Student: Which surface of the target does this nanobody cover?

Tutor: It sits against helices and an adjoining loop of a bacterial macrophage migration inhibitory factor (MIF). All structures and binding outcomes here come from computation, not measurement.

Student: These are the sequences, each numbered sequentially, with no antibody numbering scheme.

Target: MPIANCFIKDKHVSQQELQELTERWAEQVNVDIKDICLTFIPNCMQGGQQYDVLVNLYLPSLWDQDNIKQIQKSLLNILKGFFGTEASEIFIMTSIIRSGHVVEDGEIVEW

Starting nanobody: EVQLVESGGGVVQPGGSLRLSCVASRILVSENVMAWYRQTPGNQRDWLATIFPEDGTNYADSVKGRFTVSRDNAKNTVYLQMNSLRPEDTALYYCRDLDDDYWGQGTLVTVSS

Computed backbone of the complex, before any changes:
């Protein structure tokens, strides 16, 4: 973890572009590529407030507030540069995941 | 403060080519996400291309295959190579530092017969 689910309104992204973007984010936040996941969910319909990209970001509770802010800002700038969109068109919501609320490699992960 | 100075604009015939330059000061183009935009009168600035610190690039559909963004880190300069130019490419072209949100003053490109 980090895990980010990005809901994309009407822009197309190839698997290769997604992989390269994820590698950029991992490098900027000093996370091994095998410990980070960026998922693009395309063709989303939106009612009400419109965003080019909506993001549900999940981080473990062991990270401090400064690291959380850095990760959010890094993701924002990478998405802004990749889609050619303004910061106001990107919404990132972060959820903090408690120890024992992750299953990875068939194991309950505690920290 | 960050300064971005575009140059290389001019008048060119349809089908022609131009290379724009953006010289940066007080930032390193090797460490920042840099982008090109263009603006026609009465319209918002349209994103064209982005170059990332690790040389990854992305392009707007309207210019993909015709425009190439690149940089020379030794000269602290970002380039936009524009090929197969069309009358609708006539615009004021801007360089932008996306990390710090600074803009250049622009360079005019006119494509006309």
């Amino acid at each position: 973890m980090p895990i980010a689910n990005c809901f994309i309104k009407d822009k197309h992204v190839s698997q290769q572009e997604l992989q390269e973007l994820t590698e950029r984010w991992a490098e900027q936040v000093n996370v091994d590529i095998k410990d980070i996941c960026l998922t693009f969910i395309p063709n989303c319909m939106q009612g009400g407030q419109q965003y080019d990209v909506l993001v549900n970001l999940y981080l473990p509770s062991l990270w401090d507030q400064d690291n959380i802010k850095q990760i959010q800002k890094s993701l924002l700038n990478i998405l802004k540069g990749f889609f050619g969109t303004e910061a106001s068109e990107i919404f990132i919501m972060t959820s903090i995941i408690r120890s024992g609320h992750v299953v990875e490699d068939g194991e309950i992960v505690e920290w | 403060e960050v300064q971005l100075v575009e140059s290389g604009g001019g008048v060119v015939q349809p089908g022609g080519s131009l290379r724009l330059s953006c010289v940066a000061s007080r930032i390193l183009v090797s460490e920042n996400v840099m982008a090109w935009y263009r603006q026609t009168p009465g319209n918002q600035r349209d994103w064209l291309a982005t170059i990332f610190p690790e040389d990854g690039t992305n392009y707007a559909d309207s210019v993909k295959g015709r425009f190439t963004v690149s940089r020379d880190n030794a000269k602290n300069t970002v380039y936009l190579q524009m090929n197969s130019l069309r009358p609708e490419d006539t615009a004021l072209y801007y360089c932008r530092d996306l990390d710090d949100d600074y803009w250049g003053q622009g360079t005019l490109v006119t494509v006309s017969s």

What does proline in place of the nanobody's Phe52 do?

Tutor: Phe52, in CDR2, rests against the target's Arg24, Gly81 and Phe82. Predicted affinity falls, and the variant has no reliable pose. Proline probably cannot fill the ring's space.

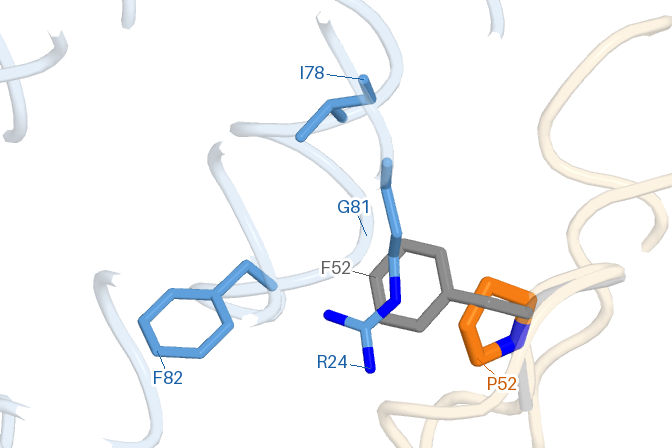
Proline at 52, overlaid on the earlier pose near Arg24, Gly81 and Phe82, with the old side chain gray, the new orange and target residues blue. Dashes in these pictures mark polar contacts in a single prediction; some don't hold up in repeat predictions, and the text doesn't count them.

Student: And asparagine in place of Asp99?

Tutor: This CDR3 aspartate grazes the target's Asn77. The mutation is expected to enhance affinity greatly and joins the best design so far, on which each variant builds. Asn99 packs against Asn77, perhaps because a neutral amide is easier to bury than a charge.

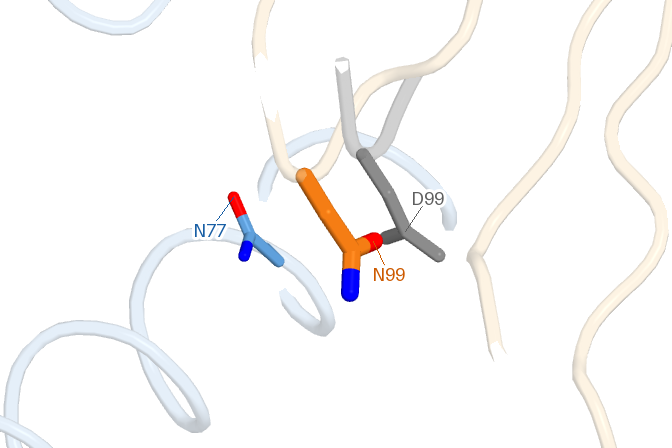
Asparagine at 99 beside the target's Asn77.

Student: What about lysine in place of Gly56, with methionine in place of Leu98?

Tutor: Gly56 brushes the target's Arg24, while Leu98 lies against its Lys80 and hydrogen-bonds to it through the backbone. Predicted affinity falls sharply, with no dependable pose. Lysine may repel Arg24, but either mutation could be responsible.

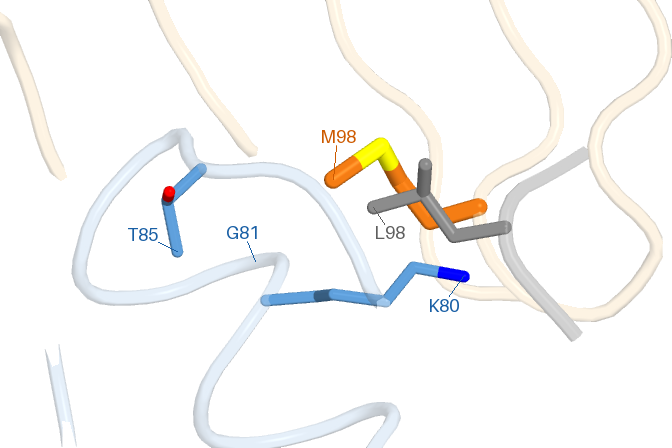
Methionine at 98 with the target's Lys80, Gly81 and Thr85.

Student: Aspartate in place of Thr50, and threonine in place of Gly56?

Tutor: Thr50, in CDR2, touches the target's Gly81 and hydrogen-bonds to its backbone; Gly56 skims Arg24. The pair is predicted to be strongly deleterious, and the pose becomes uncertain. Burying a carboxylate near a backbone carbonyl could be costly.

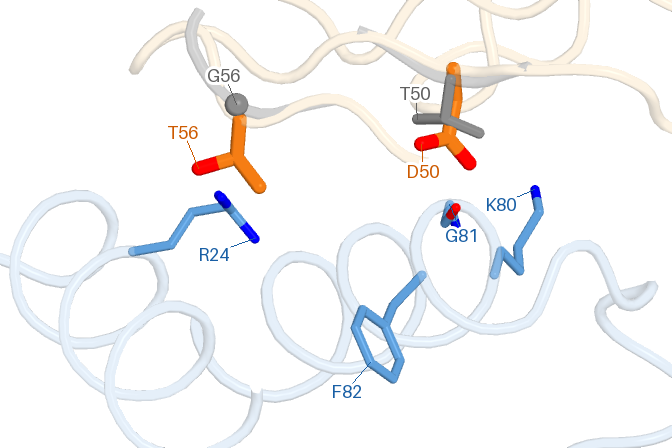
Aspartate at 50 and threonine at 56, overlaid on the earlier pose near Arg24 and Gly81.

Student: How about isoleucine in place of Gly56, plus aspartate in place of Asn58?

Tutor: Gly56 has only its faint Arg24 contact, and Asn58, also in CDR2, hydrogen-bonds to the backbone of the target's Phe82. These are expected to reduce affinity greatly. No clear pose emerges, though aspartate plausibly loses that bond, since its side chain cannot donate one.

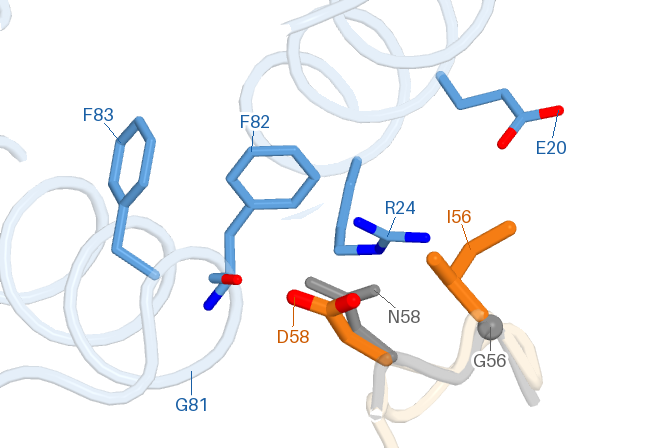
Isoleucine at 56 and aspartate at 58, overlaid on the earlier pose near Glu20, Arg24 and Phe82.

Student: Leucine in place of Phe52, with lysine in place of Pro53?

Tutor: Phe52 here contacts the target's Arg24, Ile78, Gly81 and Phe82, and Pro53 just reaches Gln28. Predicted affinity falls steeply, without a trustworthy pose. Leucine may underfill the site, or losing proline may loosen the loop.

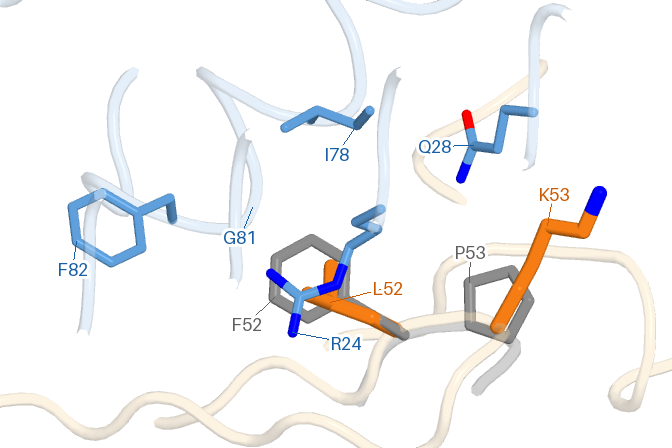
Leucine at 52 and lysine at 53, overlaid on the earlier pose near Arg24, Gln28 and Phe82.

Student: What happens with tyrosine in place of Glu54 and arginine in place of Asn99?

Tutor: Glu54 forms a salt bridge with the target's Arg24, and Asn99 sits against Asn77. The combination is predicted to be highly deleterious, leaving the pose unresolved. The lost charge pair or the bulkier side chains might explain it.

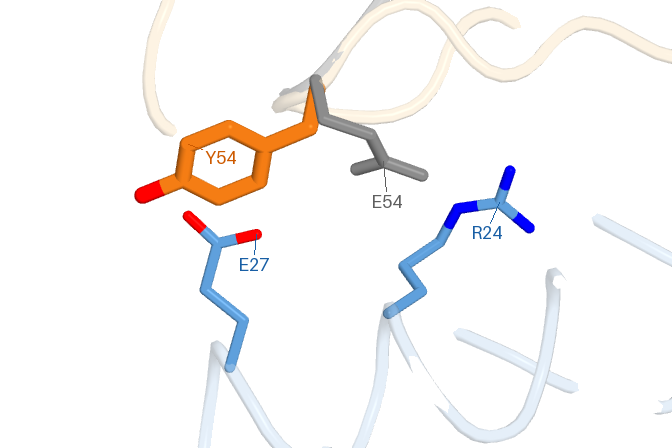
Tyrosine at 54, overlaid on the earlier pose near Arg24 and Glu27.

Student: And isoleucine in place of Val33, with arginine in place of Asn58?

Tutor: Val33, in CDR1, hardly reaches the target's Asn77 and Gly81; Asn58 bonds to the Phe82 backbone. Predicted affinity rises, and both carry forward. Ile33 packs against Asn77 and Ile78, although the nanobody's Phe52 loses Ile78. Arg58 keeps the backbone bond, lies along Phe82 and forms a salt bridge with Glu17. Extra reach probably helps, but their shares cannot be separated.

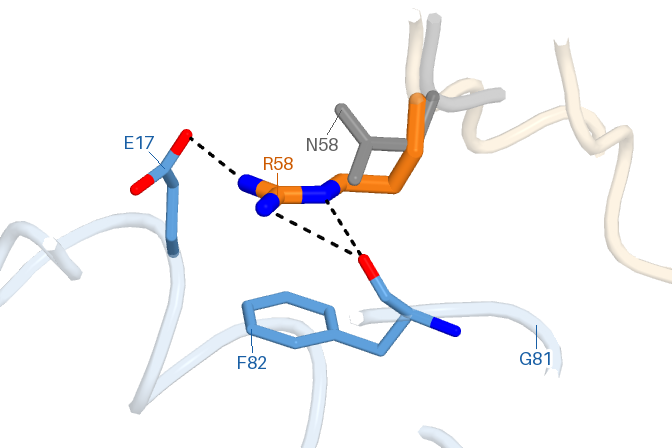
Arginine at 58 with the target's Glu17, Gly81 and Phe82.

Student: Threonine in place of Leu28?

Tutor: This CDR1 leucine has no lasting contact with the target. The mutation is predicted to be neutral and is not kept. Phe52 regains the target's Ile78, but threonine makes no steady contact either, which likely explains the indifference.

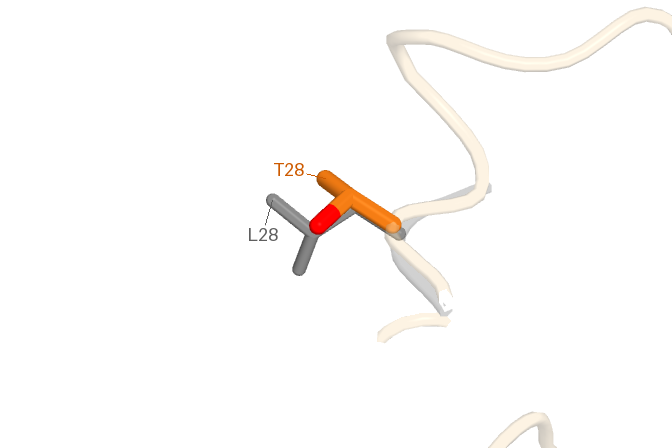
Threonine at 28, with no target residue close enough to draw.

Student: What about leucine in place of Arg58 and serine in place of Arg96?

Tutor: Arg58 holds the target's Glu17 and Phe82. Arg96, in CDR3, pairs with its Glu86, despite the like charge of Lys80 nearby. Predicted affinity falls a long way, and no pose is convincing. Neither replacement can form a salt bridge, a likely cause.

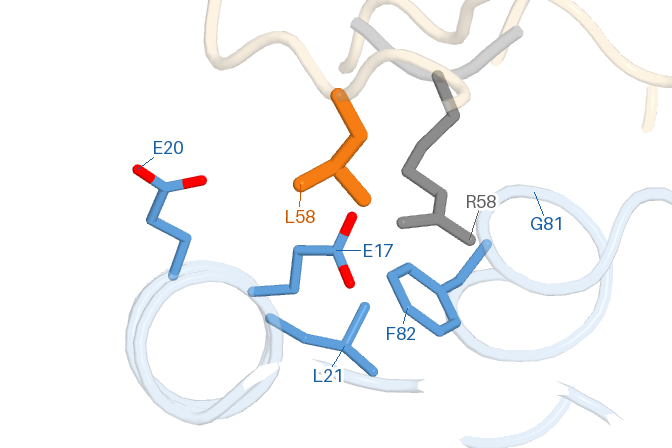
Leucine at 58 near the target's Glu17, Leu21 and Phe82.

Student: Threonine in place of Ile33?

Tutor: Ile33 nestles against the target's Asn77 and Ile78. This mutation is expected to reduce affinity. Threonine keeps no steady contact, suggesting that the position needs isoleucine's length and nonpolar surface.

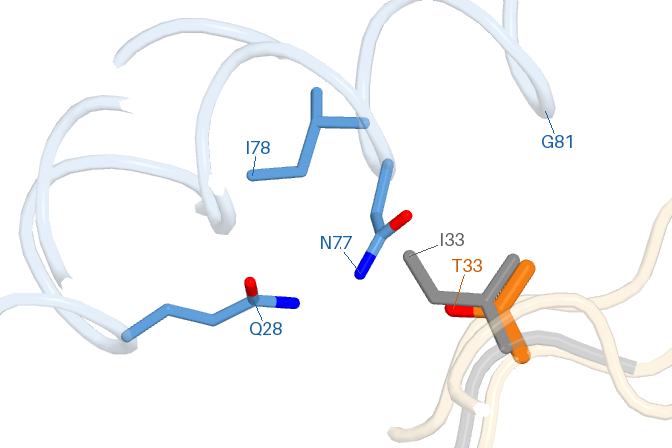
Threonine at 33 near the target's Asn77, Ile78 and Gly81.

Student: Isoleucine in place of Phe52, together with aspartate in place of Leu98?

Tutor: Phe52 covers the target's Arg24, Gly81 and Phe82, while Leu98 lies against Lys80 with its backbone bond. A large fall in affinity is predicted, with no settled pose. Isoleucine may substitute poorly for a flat ring, and aspartate removes nonpolar packing.

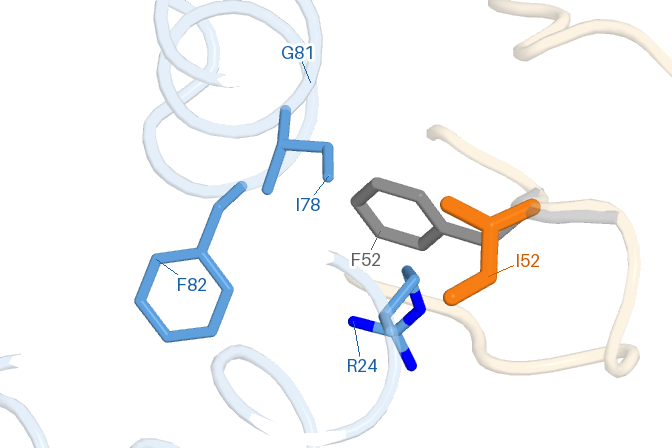
Isoleucine at 52, overlaid on the earlier pose near Arg24, Gly81 and Phe82.

Student: And glutamate in place of Phe52, with phenylalanine in place of Asn99?

Tutor: Phe52 has those same contacts, and Asn99 now only brushes the target's Asn77. The variant is predicted to be severely deleterious, and its pose is unreliable. Glutamate would put charge into a largely nonpolar site, though the new ring at 99 may also matter.

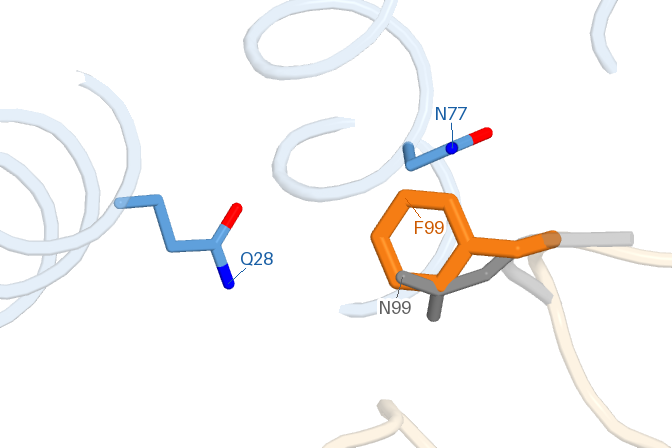
Phenylalanine at 99, overlaid on the earlier pose near Gln28 and Asn77.

Student: How about leucine in place of Glu31 and phenylalanine in place of Gly56?

Tutor: Glu31, in CDR1, makes no steady contact, and Gly56 skims the target's Arg24. The pair is expected to enhance affinity and enters the best design so far. Leu31 only grazes Gln28, whereas Phe56 spreads across Glu20, Leu21, Arg24 and Phe82. The nanobody's Phe52 gains Leu21 and Ile78, while Leu98 loses its backbone bond. The contacts suggest the ring fills a patch that glycine leaves open, though neither mutation is tested alone.

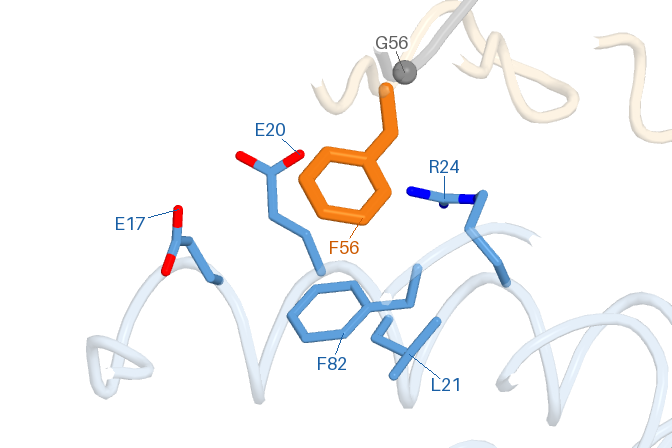
Phenylalanine at 56 with the target's Glu20, Leu21, Arg24 and Phe82.

Student: Tyrosine in place of Phe56, and asparagine in place of Arg96?

Tutor: Phe56 covers that patch, and Arg96 pairs with the target's Glu86. Predicted affinity falls markedly. Tyr56 adds a hydrogen bond to Glu20, but both it and Phe52 are out of contact with Leu21, and Asn96 holds nothing steadily. The new bond apparently cannot repay the lost packing and salt bridge.

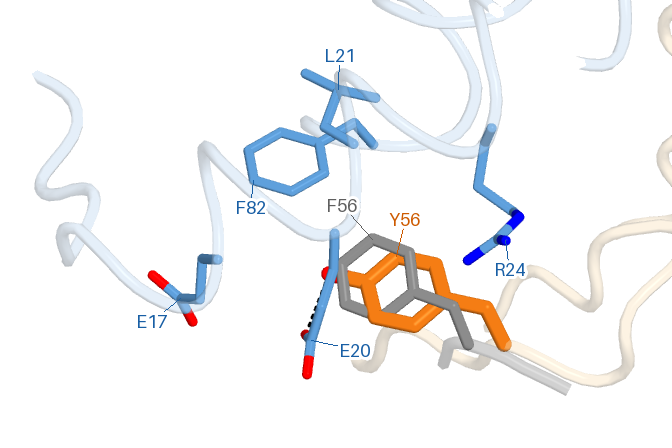
Tyrosine at 56 near the target's Glu20, Leu21, Arg24 and Phe82.

Student: What about aspartate in place of Ile33, with serine in place of Thr50?

Tutor: Ile33 touches the target's Asn77 and Ile78; Thr50 touches Gly81 and bonds to its backbone. These are expected to reduce affinity substantially. Asp33 forms a salt bridge with Arg24, Ser50 keeps the hydrogen bond, and Leu98 recovers its bond to Lys80. However, both new residues lose their packing, and Phe52 loses Leu21 and Ile78. Close nonpolar fit seems worth more here than the polar gains.

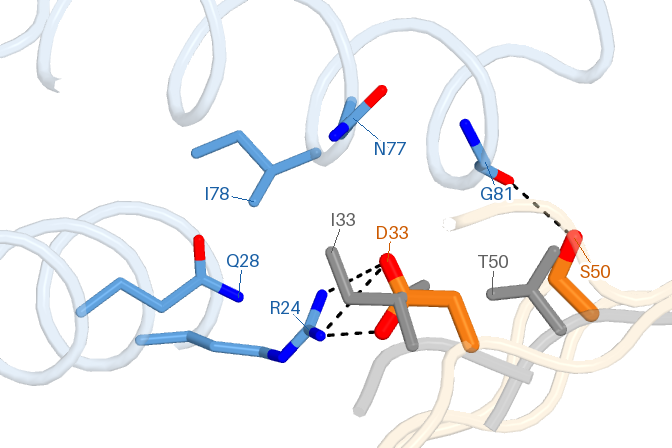
Aspartate at 33 and serine at 50 near the target's Arg24, Ile78 and Gly81.

Student: Phenylalanine in place of Leu98?

Tutor: Leu98 now lightly touches the target's Asn77, Lys80 and Gly81. The mutation is predicted to be deleterious. Phe98 packs against Lys80 and Gly81, so the contacts do not explain the loss.

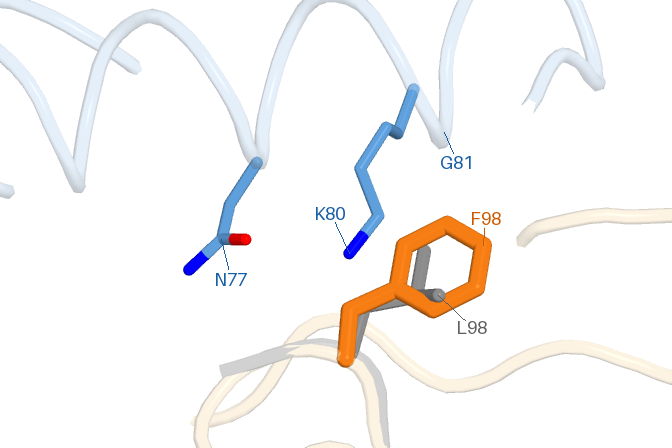
Phenylalanine at 98 with the target's Asn77, Lys80 and Gly81.

Student: And isoleucine in place of Phe56, with glutamine in place of Arg58?

Tutor: Phe56 spans the target's Glu20, Leu21, Arg24 and Phe82, while Arg58 engages Glu17 and Phe82. Predicted affinity falls heavily. Ile56 retains only Arg24, Gln58 touches Phe82 without the salt bridge or backbone bond, and Phe52 loses Leu21. Both replacements are probably too small to maintain this network.

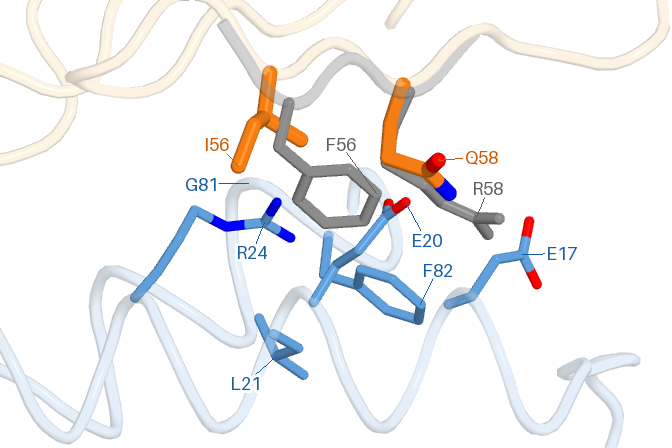
Isoleucine at 56 and glutamine at 58 near the target's Glu17, Arg24 and Phe82.

Student: Which design is best overall?

Tutor: The one carrying Leu31, Ile33, Phe56, Arg58 and Asn99. Its modelled interface is confident, and its predicted affinity is far above that of the starting nanobody.

Final nanobody: EVQLVESGGGVVQPGGSLRLSCVASRILVSLNIMAWYRQTPGNQRDWLATIFPEDFTRYADSVKGRFTVSRDNAKNTVYLQMNSLRPEDTALYYCRDLNDDYWGQGTLVTVSS

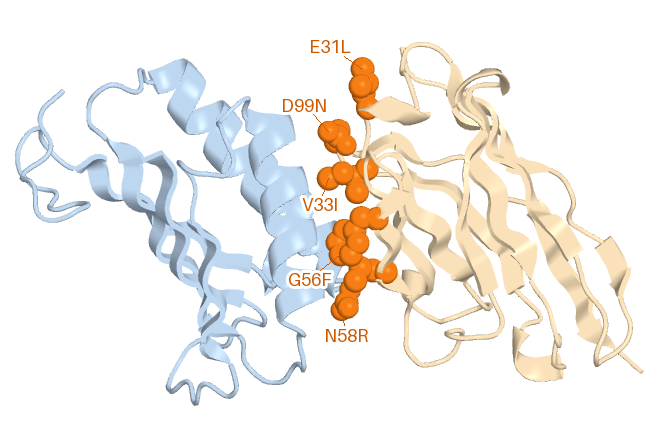
The final complex, with the target pale blue, the nanobody pale orange and side chains that differ from the start as orange spheres.

Student: So what does this target want from a binder?

Tutor: The predictions favor a nonpolar center: phenylalanines at nanobody positions 52 and 56 over the target's Leu21, Arg24 and Phe82, and isoleucine at 33 against Asn77 and Ile78. Thr50 bonds to the Gly81 backbone, with the framework's Trp47 against Gly84. Around this center, they favor arginines at 58 and 96, paired with the target's Glu17 and Glu86. At 99, neutral asparagine is strongly preferred to aspartate. Glu54 is less certain, as it ends up near the like charge of Glu27.

They argue against replacing the ring at 52, a small or polar residue at 33, phenylalanine at 98, and trading central packing for a polar bond. Variants that give up either arginine also fare badly, though each carries a second mutation.